Q: The target is the aminopeptidase P family N-terminal domain-containing protein from a Mesorhizobium species.

Target sequence: MNEPTNSGMDFPVEEYRTRLQRTQEEMAKHDLPVLLLHQPENIQYLTGLDSGAGFFSYHAVAVPSHGDPVLILRDVEIPAAHVTSWVRSHTSYA

Starting nanobody, numbered sequentially along the chain: DVQLQASGGGSVQAGGSLRLSCVASQNLSDDALLGWYRQVPGSQRERVALILLVLTGYAGSVEGRFTISRDNAKNSIYLQMNNLKPEDSAVYYCRASDDGDYWGQGTQVTVSS

Computed backbone of the complex, before any changes:
């Protein structure tokens, strides 16, 4: 029995959660309560998000030292987040 | 002890670019917190950019304009600053934090309108 991966994700959810856990461990070592990532490759590295945009669309991820990250997206990017990312917490704007 | 030497500051017109460099006297560990900070006289030092592991983070005011990077072979940390604005004028300090907490001496960036 294979658990389905999100059809647009490059890696299984477990890989992204491992990356997140290591990041959060390092954040704790350095007393960083939150990390705000803006670079598309960094966001994709932790969350899988791939909107396919080649343009400068603002999106970010807020990574707390504990718990799940929150994607910060335009409303139109939410369908791509649903397909490509394991992260379900979103804050969106028009 | 690690010594950090910052350079690359200068005067530039708004819209211009500068590249700051920070050379460490010793290898920086892969899990060190690396960063660039800036300070305007009379204000507290603010974090501008950081590297943690493979990740890079930025202050909202510089997002999309500044890029932090490292070159392990040269023990160096860089800050590429594009589309500079007068409010970016400040002394910029590099930082490396691992077993100890080390700061560069600062390099002045002045952006004229």
């Amino acid at each position: 029995m294979n658990e389905p991966t999100n059809s647009g994700m490059d890696f299984p959810v477990e890989e992204y959660r491992t990356r997140l856990q290591r990041t959060q461990e390092e954040m704790a070592k350095h007393d960083l309560p939150v990390l705000l990532l803006h670079q598309p490759e960094n966001i994709q590295y932790l969350t899988g998000l791939d909107s396919g945009a080649g343009f400068f669309s603002y999106h970010a991820v807020a990574v707390p030292s504990h718990g799940d990250p929150v994607l910060i997206l335009r409303d139109v990017e939410i369908p791509a987040a649903h397909v490509t990312s394991w992260v379900r917490s979103h804050t969106s704007y028009a | 002890d690690v010594q950090l030497q910052a350079s690359g500051g200068g005067s530039v017109q708004a819209g211009g670019s500068l590249r700051l460099s920070c050379v460490a006297s010793q290898n920086l560990s892969d899990d060190a917190l690396l960063g660039w900070y800036r300070q305007v006289p009379g204000s507290q030092r603010e974090r501008v950019a950081l590297i943690l592991l493979v990740l890079t983070g930025y202050a909202g005011s510089v997002e999309g304009r500044f890029t932090i990077s490292r070159d392990n072979a040269k023990n160096s940390i860089y800050l590429q600053m594009n589309n500079l604005k007068p409010e970016d004028s400040a002394v910029y300090y590099c930082r490396a934090s691992d077993d100890g907490d080390y700061w560069g001496q600062g390099t002045q960036v002045t952006v004229s309108s």

A: Every structure and binding effect here is computed rather than measured.

Q: Rate the binder substitution Leu55→Phe: helps, hurts, or neutral?

A: It is predicted to hurt. Leu55, in CDR2, nestles among the target's Thr23, Leu37, Asn42, Tyr45 and Leu46. With Phe, the complex cannot be modelled reliably. This largely hydrophobic pocket may be too tight for a rigid ring.

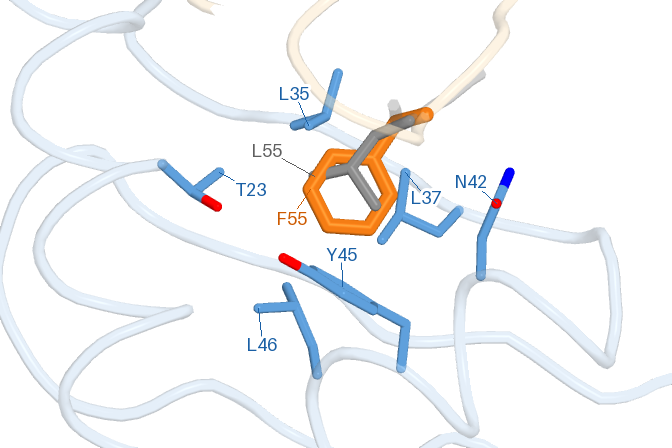
Leu55→Phe, with the old side chain gray, the new one orange, and target residues including Thr23, Leu37 and Tyr45 blue. The close-ups each come from a single predicted structure, whose polar contacts are dashed; some don't hold up in repeat predictions, and the text doesn't count them.

Q: Would the Leu33→Tyr + Tyr58→His + Ser97→Asn variant bind less well than the running best?

A: No, it is predicted to bind better, and becomes the running best. Tyr33 in CDR1 keeps contact with target His30, which Asn97 in CDR3 meets more fully than Ser did. His58 in CDR2 only grazes target Gln39, where Tyr rested. The binder's Asp31 switches its salt bridge from target Lys29 to Arg22 and escapes the like charge of Glu26. No single substitution can take the credit.

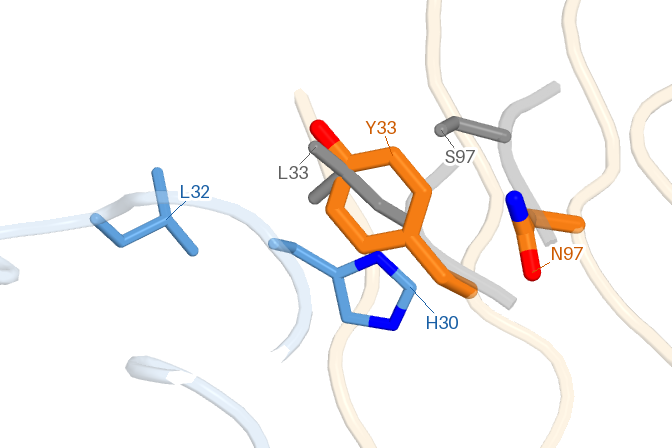
Leu33→Tyr and Ser97→Asn beside target His30 and Leu32.

Q: After Val54→Pro, does the binder hold the target more or less avidly?

A: Far less avidly, by prediction. Val54 in CDR2 lies against target Tyr45, while the Pro variant has no dependable placement. Proline restricts the backbone and may distort the loop carrying Leu55.

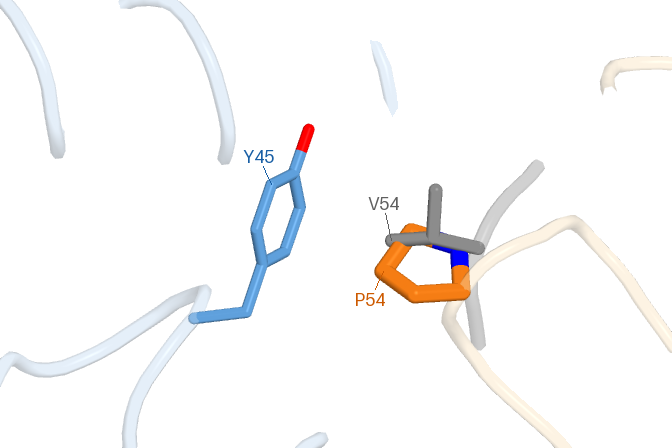
Val54→Pro beside target Tyr45.

Q: Say we engineer in Tyr33→Leu + Leu50→Phe + Leu52→Phe. Gain, loss, or no real change?

A: A large predicted loss, with no trustworthy pose. In CDR2, Leu50 touches target Leu32 and Leu35, and Leu52 touches Glu26, Met27 and Leu32. Leu33 was already workable at the start, so crowding by the new rings is the likelier cause.

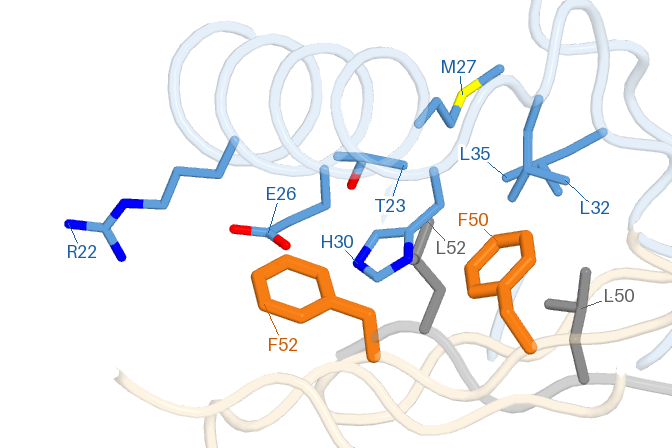
Leu50→Phe and Leu52→Phe near target Met27, Leu32 and Leu35.

Q: How does Asp31→Asn + Tyr33→His rate?

A: It is predicted to hurt badly, leaving the binder's placement uncertain. Asn gives up the charge that pairs with target Arg22, and His offers target His30 a smaller, more polar ring. Either could matter.

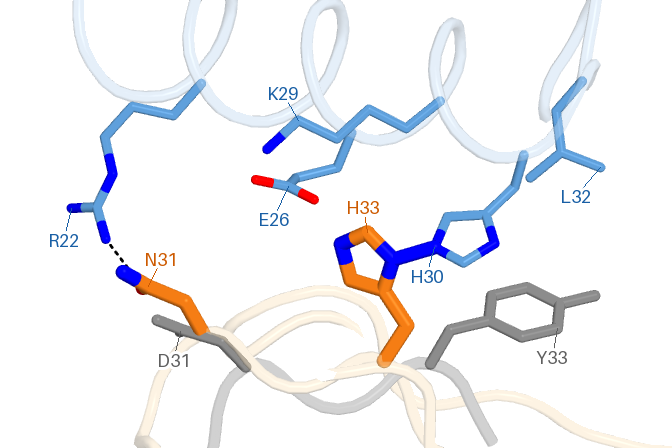
Asp31→Asn and Tyr33→His near target Arg22, Glu26 and His30.

Q: Would Tyr33→Asn + Leu50→Asn bind less well than the running best?

A: Yes, far less well in the prediction, and no convincing complex emerges. Small polar amides probably make poor replacements for the ring against target His30 and the hydrocarbon against Leu32 and Leu35.

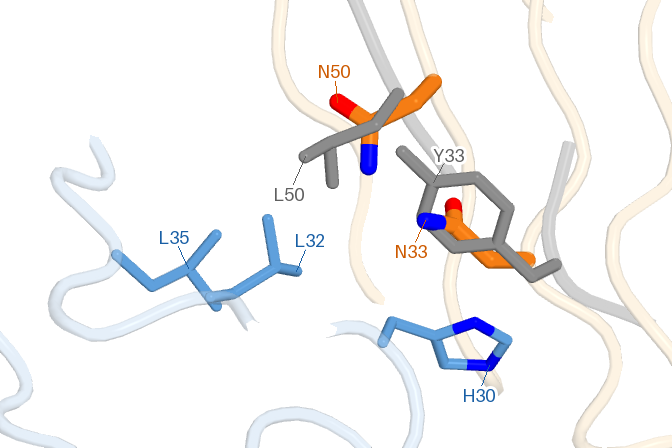
Tyr33→Asn and Leu50→Asn near target His30, Leu32 and Leu35.

Q: After Asp31→Pro + Tyr33→Arg + Leu52→Met, is binding more or less avid?

A: Much less avid, the modelling suggests, with no settled pose. This step removes the salt bridge to target Arg22, puts a positive charge where Tyr met His30, and swaps the branched side chain against Met27 for a flexible one. Their effects cannot be separated.

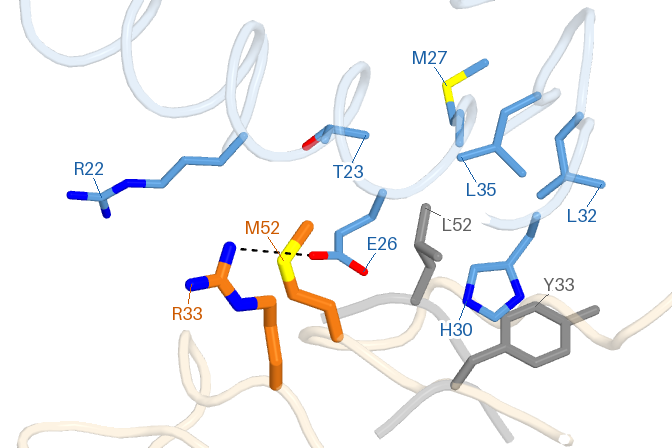
Tyr33→Arg and Leu52→Met near target Glu26, Met27 and His30.

Q: Say we introduce Tyr33→Trp alone. Gain, loss, or no real change?

A: A large computed loss. Tyr fits against target His30, but with Trp the binder cannot be placed with confidence. Aromatic character is evidently not enough, and the double ring may be too bulky.

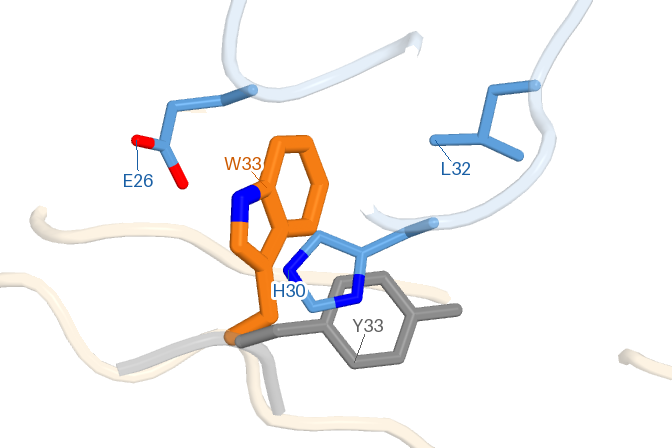
Tyr33→Trp, laid onto the earlier design's pose, near target Glu26, His30 and Leu32.

Q: Rate Leu55→Arg: helps, hurts, or neutral?

A: It hurts greatly, by prediction. Leu's contacts with target Thr23, Leu37, Asn42 and Leu46 give way to an unreliable pose. Burying a long, charged side chain there is probably costly.

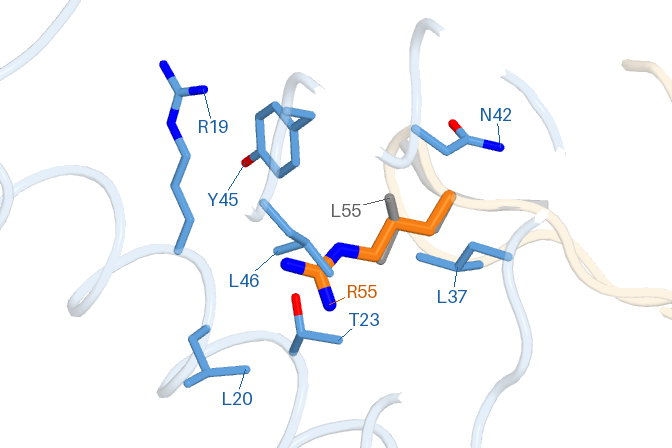
Leu55→Arg, laid onto the earlier design's pose, among target Thr23, Leu37, Asn42 and Leu46.

Q: Would Leu55→Lys bind less well than the running best?

A: Yes, it is expected to bind far less well, again without a credible pose. Lys is slimmer than Arg, but its charged tip would likewise have to shed water to sit between the target's leucines.

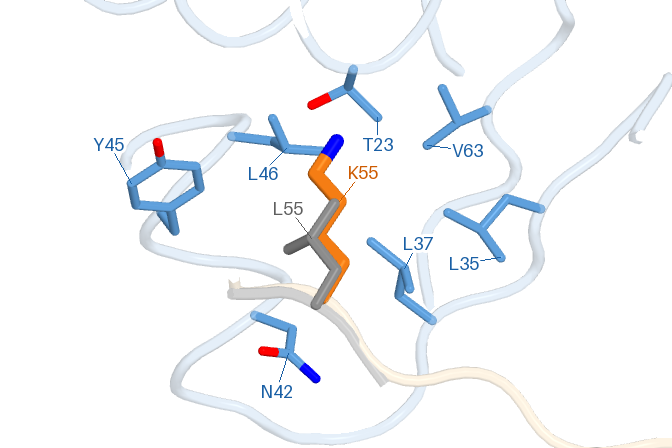
Leu55→Lys, laid onto the earlier design's pose, among target Thr23, Leu37 and Leu46.

Q: After Tyr33→Leu + Gly57→Asp, does the binder hold on more or less avidly?

A: More avidly in the prediction, and both substitutions join the running best. Leu33 keeps target His30 and also reaches Leu32. In CDR2, Gly57 had no consistent contact, whereas Asp57 rests on Leu35 in the target's strand. The added contacts may outweigh the binder's Asp31 moving back near target Glu26 and its Leu52 leaving target Leu32.

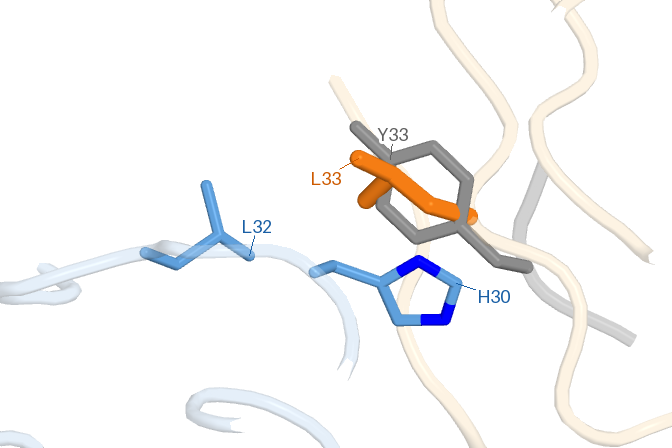
Tyr33→Leu beside target His30 and Leu32.

Q: Suppose we make Leu52→Phe + Asp57→Arg. Gain, loss, or no real change?

A: A large predicted loss, with no reliable model of the complex. Leu52 sat against target Glu26 and Met27, and Asp57 against Leu35. Both variants containing Phe52 fare badly, hinting at limited room, although the longer, oppositely charged Arg57 could also be responsible.

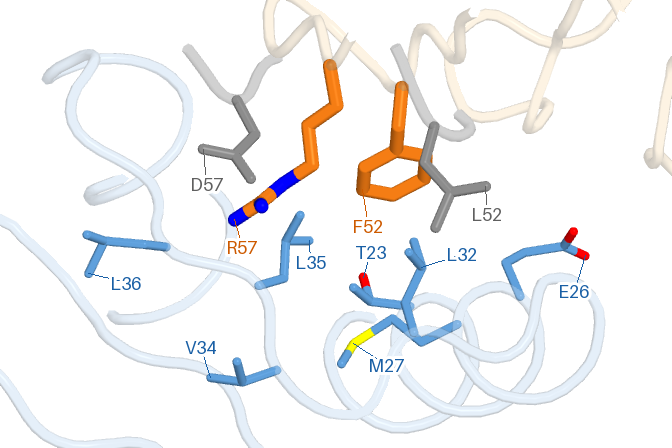
Leu52→Phe and Asp57→Arg near target Glu26, Met27 and Leu35.

Q: Does Leu53→Phe help, hurt, or neither?

A: It is predicted to be neutral, so Leu stays. Either side chain at this CDR2 position leans on Arg22 and Glu26 of a target helix, which apparently leaves room for a ring. Elsewhere, the binder's Asp57 gains target Leu36 while its Leu52 loses Met27.

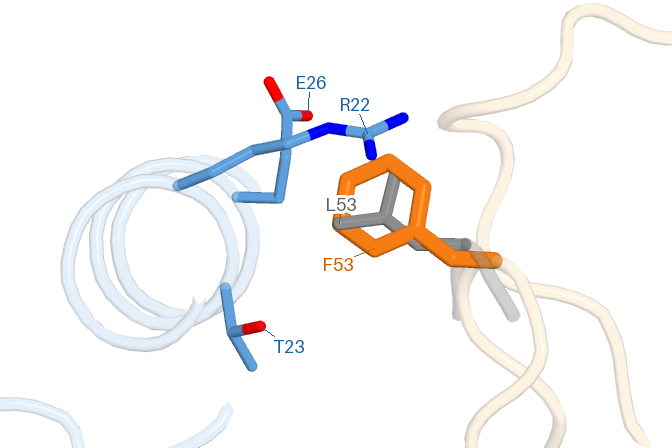
Leu53→Phe beside target Arg22, Thr23 and Glu26.

Q: Would Asp31→Lys + Val54→Leu + Thr56→Asn bind less well than the running best?

A: Yes, far less well by prediction. Lys31 loses Asp's contact with target Glu26 and its backbone hydrogen bond to His30, despite a charge that might suit Glu26. Leu54 leaves target Tyr45 and only brushes Asn42. In CDR2, Asn56 touches target Gln39 and keeps the backbone hydrogen bond to Asn42, but lacks Thr's additional bond to it. New hydrogen bonds elsewhere apparently cannot compensate.

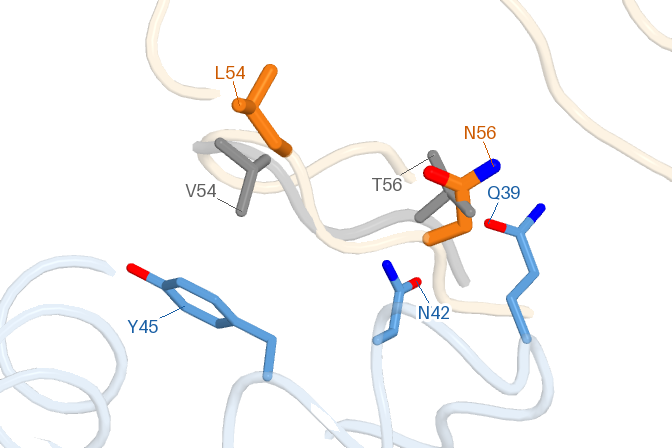
Val54→Leu and Thr56→Asn near target Gln39, Asn42 and Tyr45.

Q: After Val54→Phe, is binding more or less avid?

A: More avid, the prediction says, and Phe54 enters the running best. Its partner is still target Tyr45, so no new contact explains the gain. A broad aromatic face plausibly covers that ring better than Val does.

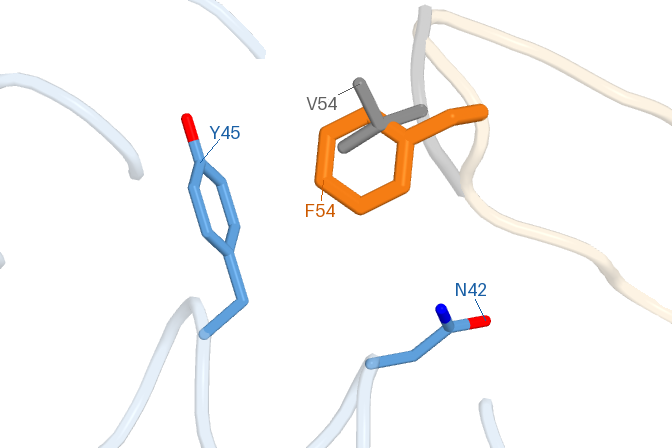
Val54→Phe beside target Asn42 and Tyr45.

Q: Say we engineer in Leu33→Pro + Leu55→Gln. Gain, loss, or no real change?

A: A large modelled loss, with the pose left in doubt. Pro may bend CDR1 where Leu met target His30. Gln brings a polar amide to the pocket of Thr23, Leu37 and Asn42, where other replacements fare poorly even alone.

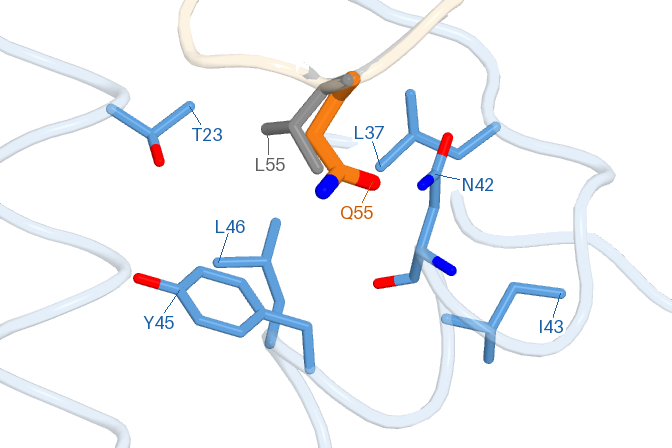
Leu55→Gln, laid onto the earlier design's pose, among target Thr23, Leu37 and Asn42.

Q: Rate Leu33→Ile + Phe54→Met: helps, hurts, or neutral?

A: It is predicted to hurt severely, and no dependable pose remains. Both stay hydrophobic, but Ile changes the branching against target His30, and Met removes the ring against Tyr45. The old contacts do not explain so large a drop.

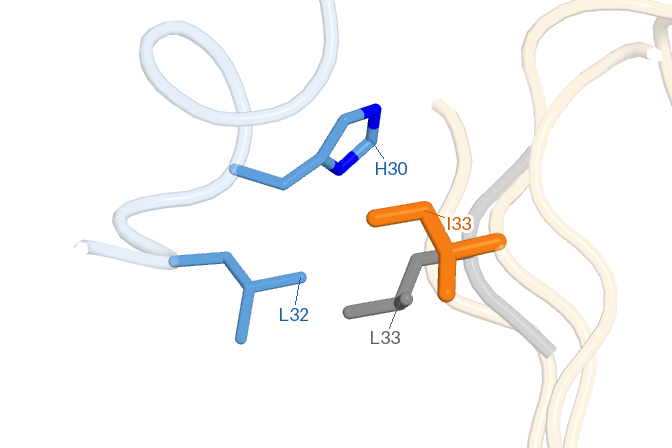
Leu33→Ile beside target His30 and Leu32.

Q: Would Asp31→Leu + Phe54→Val + Asp57→Thr bind less well than the running best?

A: Yes, less well as modelled. Leu31 loses the contacts with target Glu26 and His30. Val54 still meets Tyr45, but reverses an earlier gain. Thr57 keeps the hydrogen bond that Asp now makes to the target's Leu36 backbone, yet lets go of Leu35. Each may contribute.

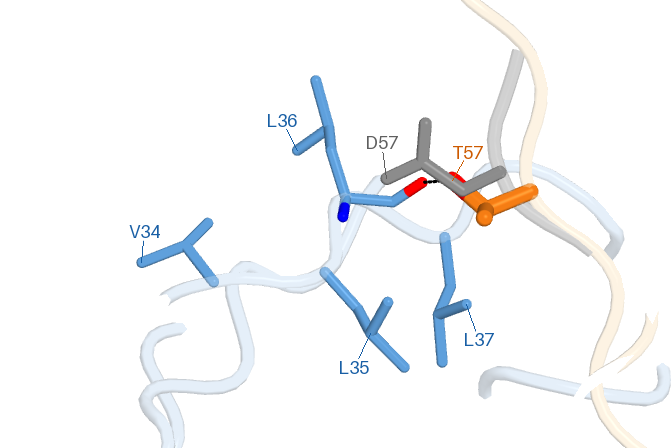
Asp57→Thr beside target Leu35 and Leu36.

Q: After Leu33→Met, does the binder hold the target more or less avidly?

A: Apparently neither; predicted binding looks unchanged, so Leu stays. Met keeps target His30 and adds Leu32, while the binder's Leu50 picks up Leu35. A flexible hydrophobic chain seems to fit, though the extra contacts bring no clear benefit.

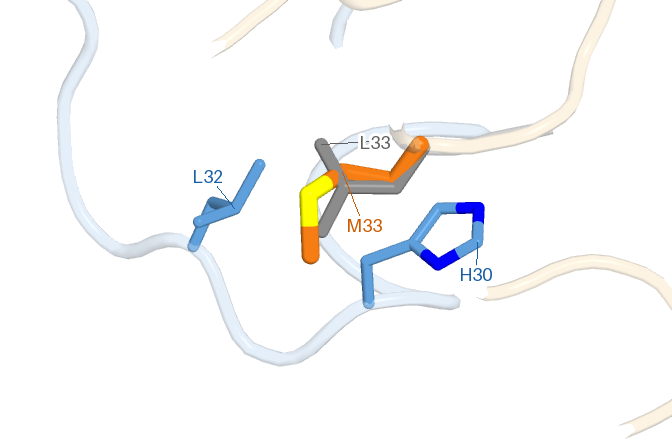
Leu33→Met beside target His30 and Leu32.

Q: Which design is best overall?

A: The one carrying Val54→Phe + Gly57→Asp + Tyr58→His + Ser97→Asn, with position 33 back at Leu. It is predicted to bind far better than the start, and its interface is modelled with confidence.

Final sequence: DVQLQASGGGSVQAGGSLRLSCVASQNLSDDALLGWYRQVPGSQRERVALILLFLTDHAGSVEGRFTISRDNAKNSIYLQMNNLKPEDSAVYYCRANDDGDYWGQGTQVTVSS

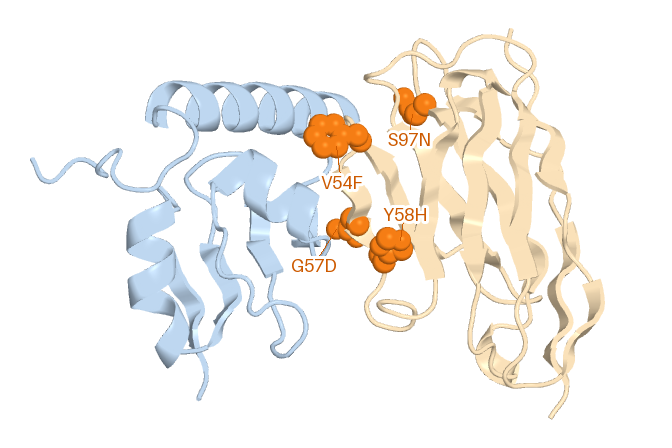
The final complex, target pale blue and binder pale orange, with side chains that differ from the start as orange spheres.

Q: What does this target want from a binder?

A: The predictions favor an interface carried mainly by CDR2. They favor Leu55 in the pocket of target Thr23, Leu37 and Asn42, and Phe54 against Tyr45, the only gain traced to a single substitution. Thr56 supplies hydrogen bonds to Asn42, and Asp57 meets Leu35 and the Leu36 backbone. Leucines at binder positions 50 and 52 cover target Leu32 and Met27, while position 53 accepts Leu or Phe.

Around target His30, they favor Asp31, Leu or Met at 33, and Asn97, though Asp31 and Asn97 are never varied alone. The framework's Glu63, never varied, hydrogen-bonds to target His38.

They argue against a ring or positive charge at binder position 55, Pro at 54 and Trp at 33. With less certainty, since these come only in combinations, they also disfavor Phe at 50 or 52 and polar replacements for the contacting leucines.